The target is a bacterial endonuclease.

Target sequence: MKHWFVYMVRCADRSLYTGIATDVDRRVEEHNSTGNLGAKYTRARQPVNLVYSETAESRSEASKREYKIKKMTKLAKEKLITST

Starting nanobody binder, numbered sequentially: QVQLVESGGGLVQAGGSLRLSCGASGTFLRIYNTGWYRQASGKQRELVASIERSGITEYADSVKGRFTISRDNAKNTVYLQMNSLKPEDTAVYYCKALIFDRGRSDHYWGQGTQVTVSS

This is the structural model for those sequences.
């Protein structure tokens, strides 16, 4: 059974990056790797640390939720991290 | 199954100190973002302090300078040192942690520990 997650990482410059994955721990390791496995944004801002994760019912639902989170203000994202 | 266990609550006089502990049970766990929350009778639960795996902390204004959150990753434990306690700090204190366990990341809450500050 494949579970989808929507997650946020805190980057070294304190910014937040949002993504989806089926294995969040491995994805965070990829973001912190020296190769091309992470994203351009996080590769420039290593190290990153997981600060938020939520389950989603499907890849489609994870993508919709990721989009909504990306559109949030930094303050709203910070409240989501601490309130959940 | 992962459990968070709070300890260190109790009755203390105003001006006193308490140290709360929140331990995670289980092997091969990674603890990420962890926070202490409190709920006074008849009030909404509020964030008191949080700490990220990197060590970055955040505090509610009402406790800044009096409370200190810390973590010991080797012991999978997070602490809340509460100094200069006031009657207004009386509440049930809960810890909450984002924990990675065996391919799954999820949020876990403790059952709560009562802190009572007498005048």
């Amino acid at each position: 059974m494949k579970h989808w997650f929507v997650y946020m990482v805190r980057c070294a410059d304190r910014s937040l990056y949002t993504g989806i994955a089926t294995d969040v721990d491995r994805r965070v390791e990829e973001h912190n790797s020296t190769g091309n496995l992470g994203a351009k944004y996080t590769r420039a801002r290593q190290p990153v640390n997981l600060v938020y994760s939520e389950t989603a019912e499907s890849r489609s639902e994870a993508s919709k939720r990721e989009y909504k989170i990306k559109k949030m203000t930094k303050l709203a994202k910070e409240k989501l991290i601490t309130s959940t | 199954q992962v459990q968070l266990v709070e300890s260190g609550g109790g009755l203390v006089q105003a001006g006193g100190s308490l140290r709360l502990s929140c331990g995670a049970s289980g092997t091969f766990l990674r603890i990420y973002n962890t926070g202490w929350y409190r709920q006074a009778s008849g009030k909404q639960r509020e964030l008191v302090a949080s700490i990220e795996r990197s060590g970055i902390t955040e505090y509610a204004d009402s406790v800044k300078g009096r409370f200190t959150i810390s973590r010991d990753n080797a012991k999978n434990t997070v602490y809340l040192q509460m100094n200069s306690l006031k009657p207004e700090d009386t509440a049930v204190y809960y810890c909450k942690a984002l924990i990675f366990d065996r391919g799954r990341s999820d949020h876990y809450w403790g059952q709560g520990t009562q802190v009572t500050v007498s005048s």

All structures and binding effects here come from computation, with nothing measured.

## Candidate 1

Q: The binder's Phe100, in CDR3, rests against the target's Asp25. What is the verdict on Phe100 to Lys?

A: Predicted to be detrimental. No reliable binding pose emerges. Lysine could pair with aspartate, but the ring's packing may matter more.

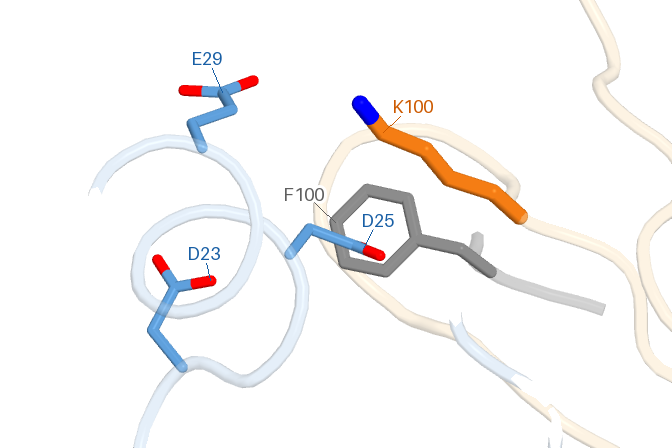
Phe100 to Lys, with the old side chain gray, the new one orange, and target Asp23, Asp25 and Glu29 blue. The close-ups each come from a single predicted structure, whose polar contacts are dashed; the discussion ignores those that don't recur across predictions.

## Candidate 2

Q: The binder's Asn33, in CDR1, grazes target Leu50, Val51 and Ile81. Is Asn33 to Asp a gain, a loss or neutral?

A: A predicted loss, with an uncertain pose. These hydrophobic neighbors probably accommodate a charge poorly.

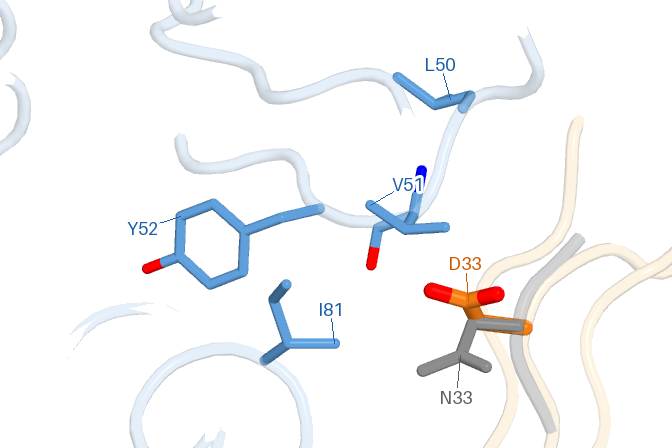
Asn33 to Asp, overlaid on the earlier pose, near target Leu50, Val51 and Ile81.

## Candidate 3

Q: The binder's Glu52, in CDR2, packs against target Arg10 and Val51 and forms a salt bridge with Arg10. Would Glu52 to Gln give a firmer hold?

A: No, a looser one is predicted, and the pose is unresolved. Glutamine keeps the shape but drops the charge, suggesting that the salt bridge matters.

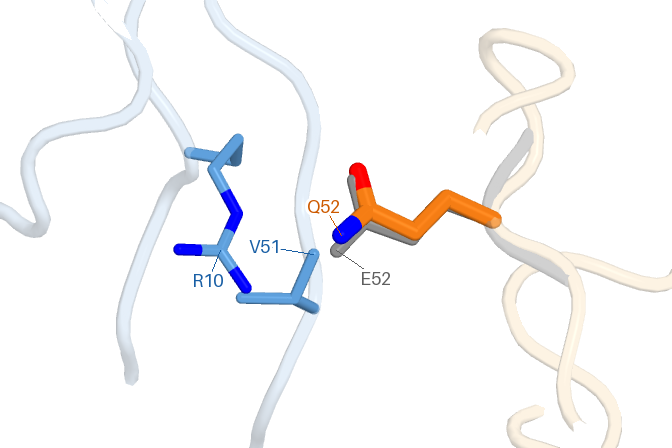
Glu52 to Gln, overlaid on the earlier pose, near target Arg10 and Val51.

## Candidate 4

Q: The binder's Arg30, in CDR1, forms salt bridges with target Asp25 and Glu29, while Asn33 brushes the hydrophobic patch. Would Arg30 to Gly with Asn33 to Leu change binding?

A: Yes, it is predicted to weaken. No dependable pose emerges, and either mutation could be responsible.

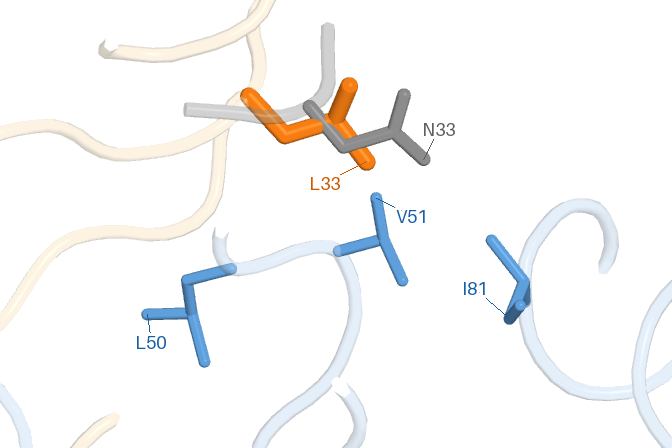
Asn33 to Leu near target Leu50, Val51 and Ile81.

## Candidate 5

Q: Like Asn33, the binder's Ser105 in CDR3 makes only glancing contacts, in its case with target Phe5, Val24, Leu50 and Ser53. Does Asn33 to Ser with Ser105 to Asp improve recognition?

A: No, predicted recognition worsens, leaving no trustworthy pose. A charge among mostly nonpolar neighbors may be costly, but the two effects cannot be separated.

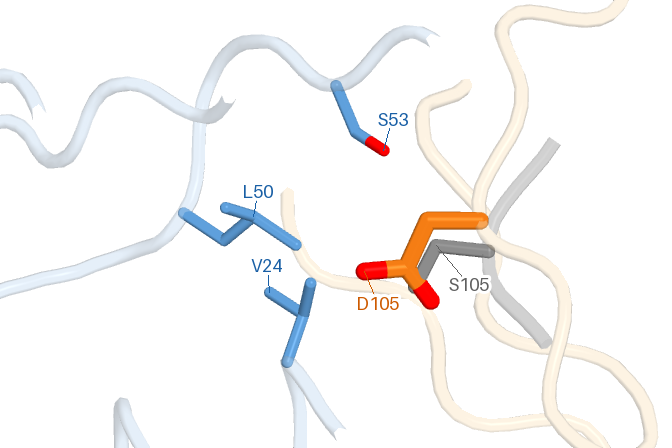
Ser105 to Asp near target Val24, Leu50 and Ser53.

## Candidate 6

Q: The binder's Ile56, in CDR2, has no lasting contact with the target. Would I regret ordering Ile56 to Trp?

A: No, predicted binding improves greatly. Trp56 packs against target Arg14, which also gains a salt bridge to the binder's Glu52. The broad ring probably supports the arginine's flat, charged tip. This becomes the best design so far.

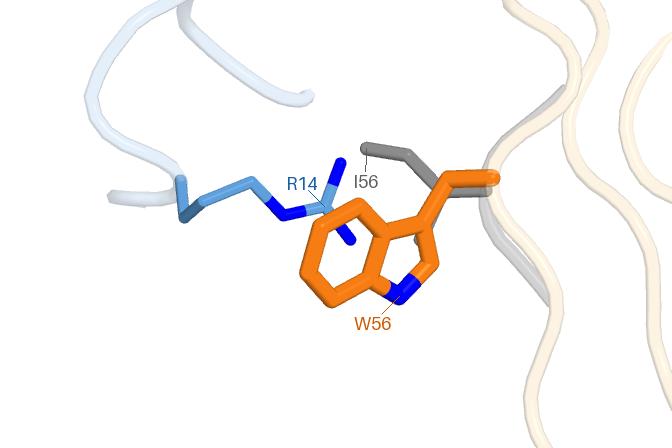
Ile56 to Trp beside target Arg14.

## Candidate 7

Q: The binder's Leu98, in CDR3, lies against target Leu50, Val51 and Tyr52. What is the verdict on Leu98 to Gln?

A: Highly detrimental, by prediction. Gln98 hydrogen-bonds to the backbone of target Val51, but the pose shifts and the binder's Tyr32 loses its bond to target Asp25. New polar contacts apparently cannot replace leucine's hydrophobic fit.

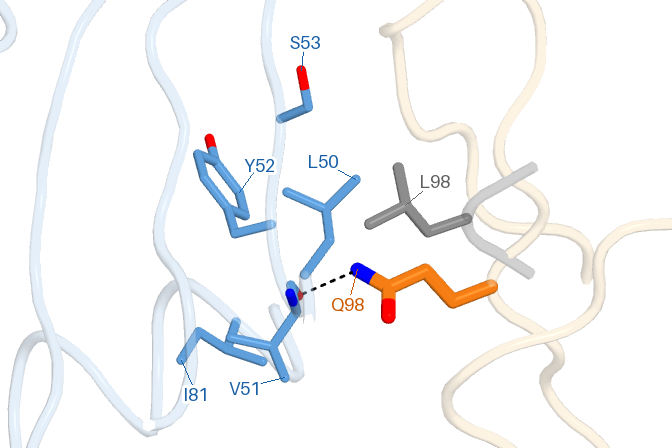
Leu98 to Gln near target Leu50, Val51 and Tyr52.

## Candidate 8

Q: In the best design so far, the binder's Arg30 only skims target Asp25. Is Arg30 to His a gain, a loss or neutral?

A: Neutral in the prediction. His30 makes no stable contact, and arginine was probably contributing little in this design. Arg30 stays.

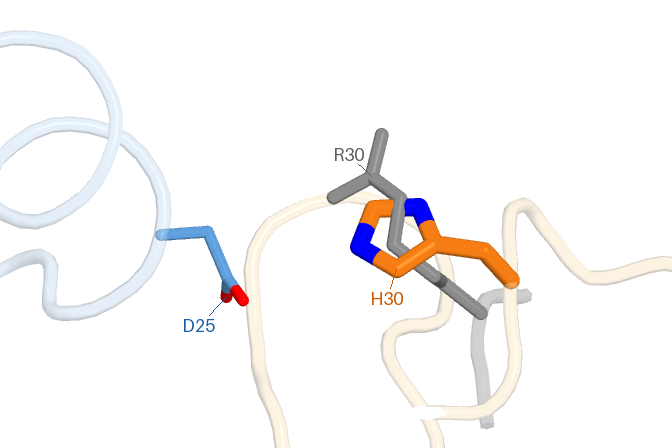
Arg30 to His near target Asp25.

## Candidate 9

Q: The binder's Asn33 now packs against target Val51. Would Asn33 to His give a firmer hold?

A: Yes, a much firmer one is predicted. His33 reaches both Val51 and Ile81 of the target, plausibly filling the space better. The binder's Arg30 also regains its salt bridge to target Glu29. His33 joins Trp56 in the best design so far.

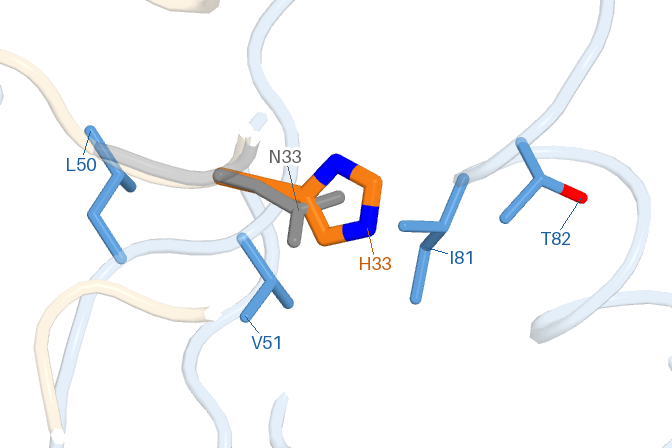
Asn33 to His near target Val51 and Ile81.

## Candidate 10

Q: The binder's Trp56 leans on target Arg14. Would Trp56 to Asp change binding?

A: Yes, it is predicted to become far weaker. Asp56 still touches Arg14 and even forms a salt bridge with it, but the binder's Glu58 now lies near the like-charged target Glu78. That repulsion and the lost aromatic surface may outweigh the new pairing.

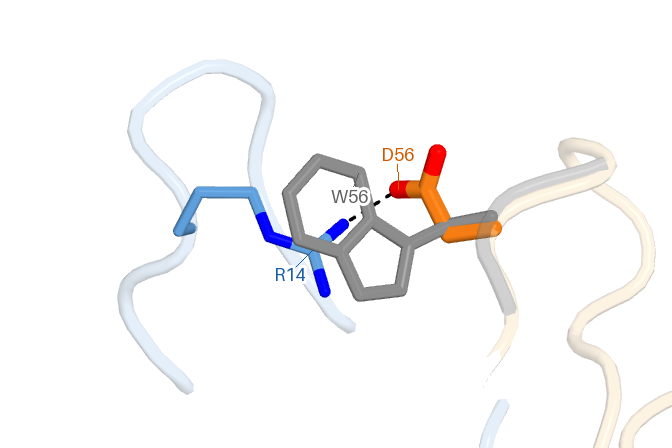
Trp56 to Asp beside target Arg14.

## Candidate 11

Q: The binder's His33 contacts target Val51 and Ile81. Does His33 to Thr improve recognition?

A: No, predicted recognition worsens sharply. Thr33 only brushes target Leu50 and Val51, and is probably too small to fill the site.

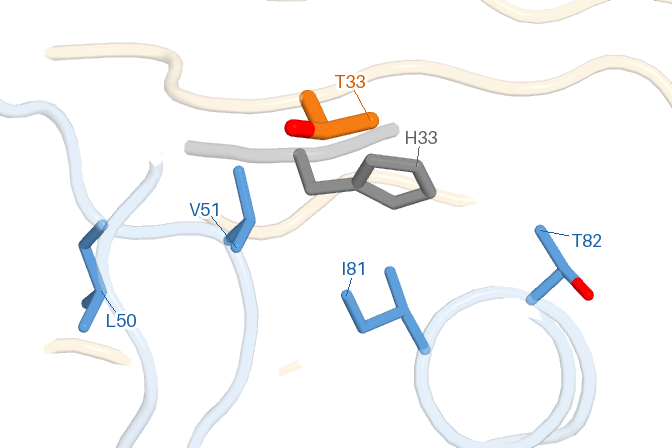
His33 to Thr near target Leu50, Val51 and Ile81.

## Candidate 12

Q: The binder's Tyr32, in CDR1, hydrogen-bonds to target Asp25 and packs against target Leu50. Would I regret ordering Tyr32 to Arg?

A: Probably, as predicted binding gets much worse. Arg32 keeps the Leu50 contact and forms a salt bridge with Asp25, while the binder's Arg30 loses its bridges to target Asp25 and Glu29. The arginines may compete, and the aromatic ring is gone too.

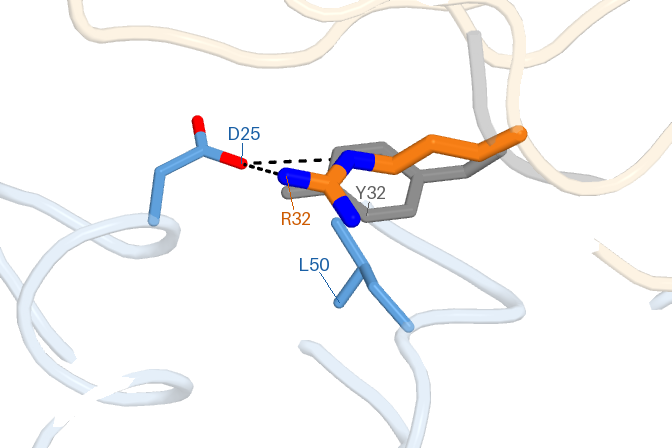
Tyr32 to Arg near target Asp25 and Leu50.

## Candidate 13

Q: The binder's Leu98 now spans target Leu50, Val51, Tyr52 and Ser53. What is the verdict on Leu98 to Glu?

A: Predicted to be severely detrimental, with no convincing pose. Burying a charge against this largely hydrophobic strand is likely expensive.

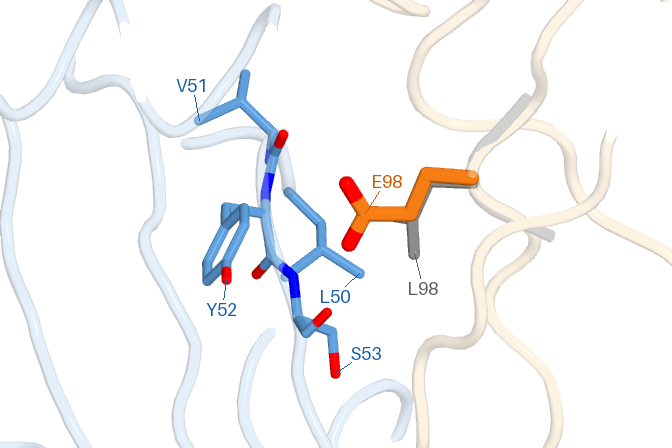
Leu98 to Glu, overlaid on the earlier pose, near target Leu50 through Ser53.

## Candidate 14

Q: The binder's Tyr32 touches target Asp25 and Leu50, and its Glu52 pairs with target Arg10 and Arg14. Is Tyr32 to Ser with Glu52 to Asp a gain, a loss or neutral?

A: A large predicted loss. Ser32 scarcely reaches target Leu50, and Asp52 touches target Asn49 but loses both salt bridges. Both replacements may be too short, though their shares of the loss are unknown.

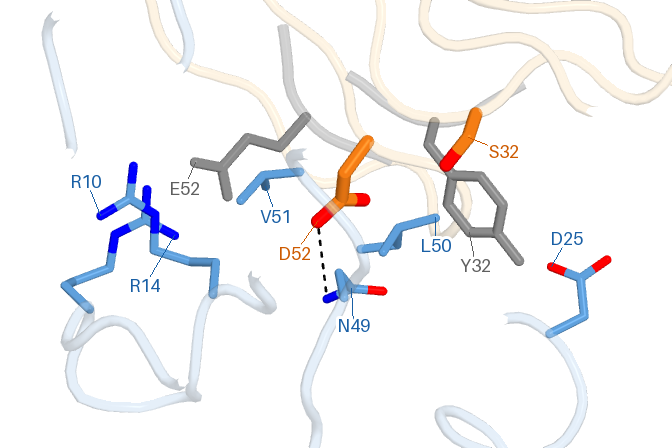
Tyr32 to Ser and Glu52 to Asp near target Arg10, Arg14, Asp25, Asn49 and Leu50.

## Candidate 15

Q: The binder's Tyr32 contacts target Asp25 and Leu50, and its His33 contacts target Val51 and Ile81. Would Tyr32 to Trp with His33 to Ile give a firmer hold?

A: Yes, a firmer one is predicted. Trp32 covers target Asn49 and Leu50, and Ile33 keeps the contact with target Val51. The binder's Arg30 loses its salt bridges, but its Ser105 now hydrogen-bonds to target Asp25 and its Arg53 packs against target Asn49. Better nonpolar packing may explain the gain, though neither mutation can be credited alone. Both enter the best design so far.

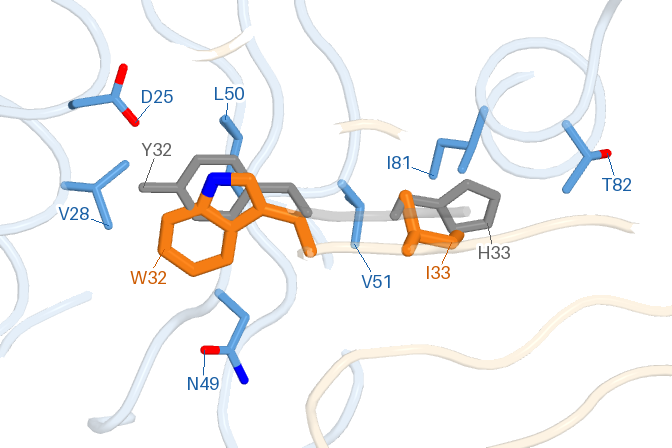
Tyr32 to Trp and His33 to Ile near target Asp25, Asn49, Leu50, Val51 and Ile81.

## Candidate 16

Q: The binder's Trp32 covers target Asn49 and Leu50, and its Arg104, in CDR3, rests on target Phe5. Would Trp32 to Glu with Arg104 to Lys change binding?

A: Yes, it is predicted to weaken. Glu32 still touches target Leu50 but sits near the like-charged target Asp25, and Lys104 only grazes Phe5 and Asp25. Repulsion and thinner packing could both contribute.

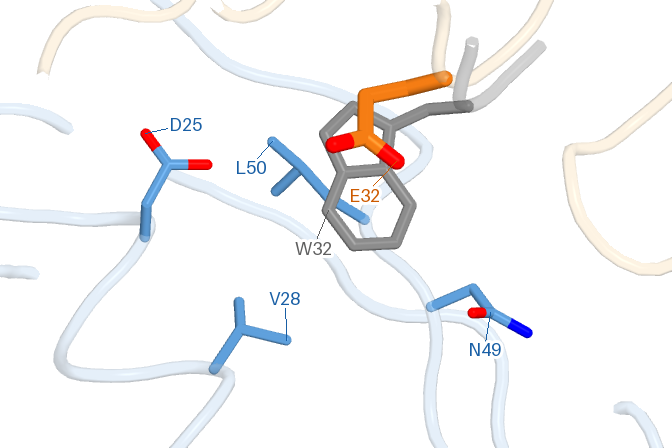
Trp32 to Glu near target Asp25, Asn49 and Leu50.

## Candidate 17

Q: The binder's Leu98 packs along target Leu50, Val51 and Tyr52. Does Leu98 to Tyr improve recognition?

A: No, predicted recognition worsens greatly, and no pose is reliable. Tyrosine may be too bulky. Together with the glutamine and glutamate results, this suggests that both size and hydrophobicity matter here.

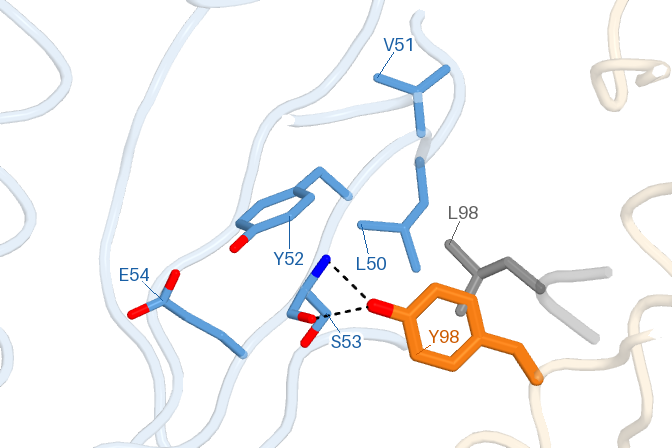
Leu98 to Tyr near target Leu50 through Glu54.

## What this target wants

The best design overall is candidate 15, which differs from the start by Tyr32 to Trp, Asn33 to Ile and Ile56 to Trp. It is predicted to bind far better than the starting nanobody, with a confidently modelled interface.

Final sequence: QVQLVESGGGLVQAGGSLRLSCGASGTFLRIWITGWYRQASGKQRELVASIERSGWTEYADSVKGRFTISRDNAKNTVYLQMNSLKPEDTAVYYCKALIFDRGRSDHYWGQGTQVTVSS

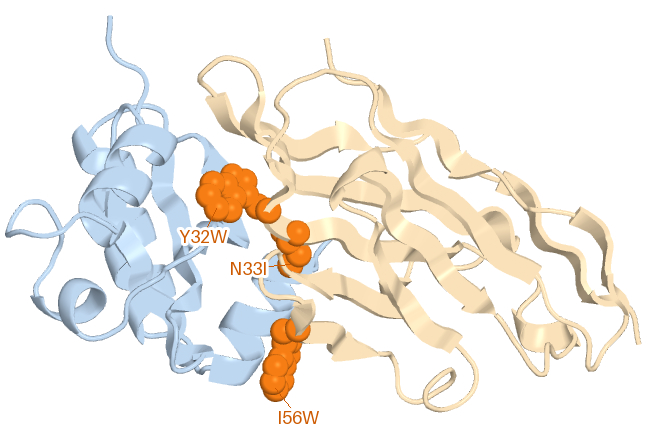
The final complex, with the target pale blue, the binder pale orange and the mutated side chains as orange spheres.

The predictions favor close packing along the target's strand from Asn49 to Tyr52. On the binder, that means leucine at 98, an aromatic ring at 32, and a fairly large, uncharged residue at 33: histidine, or isoleucine alongside Trp32. Bulk at 33 is no guarantee, since leucine fares worse when combined with Gly30.

For the target's Arg10 and Arg14, the predictions favor glutamate at binder position 52, with its charge and reach, and tryptophan at 56. Near target Asp25 they favor keeping the binder's Phe100, while its Arg30 appears replaceable. The binder's Arg104 rests on target Phe5, and its framework residues Tyr37, Arg45, Leu47 and Trp109 contact target Thr82 or Thr84, though none is tested alone.

The predictions disfavor polar or oversized residues at binder position 98, small or acidic ones at 33, and trading a ring for a charge at 32, 56 or 100, even where a salt bridge forms.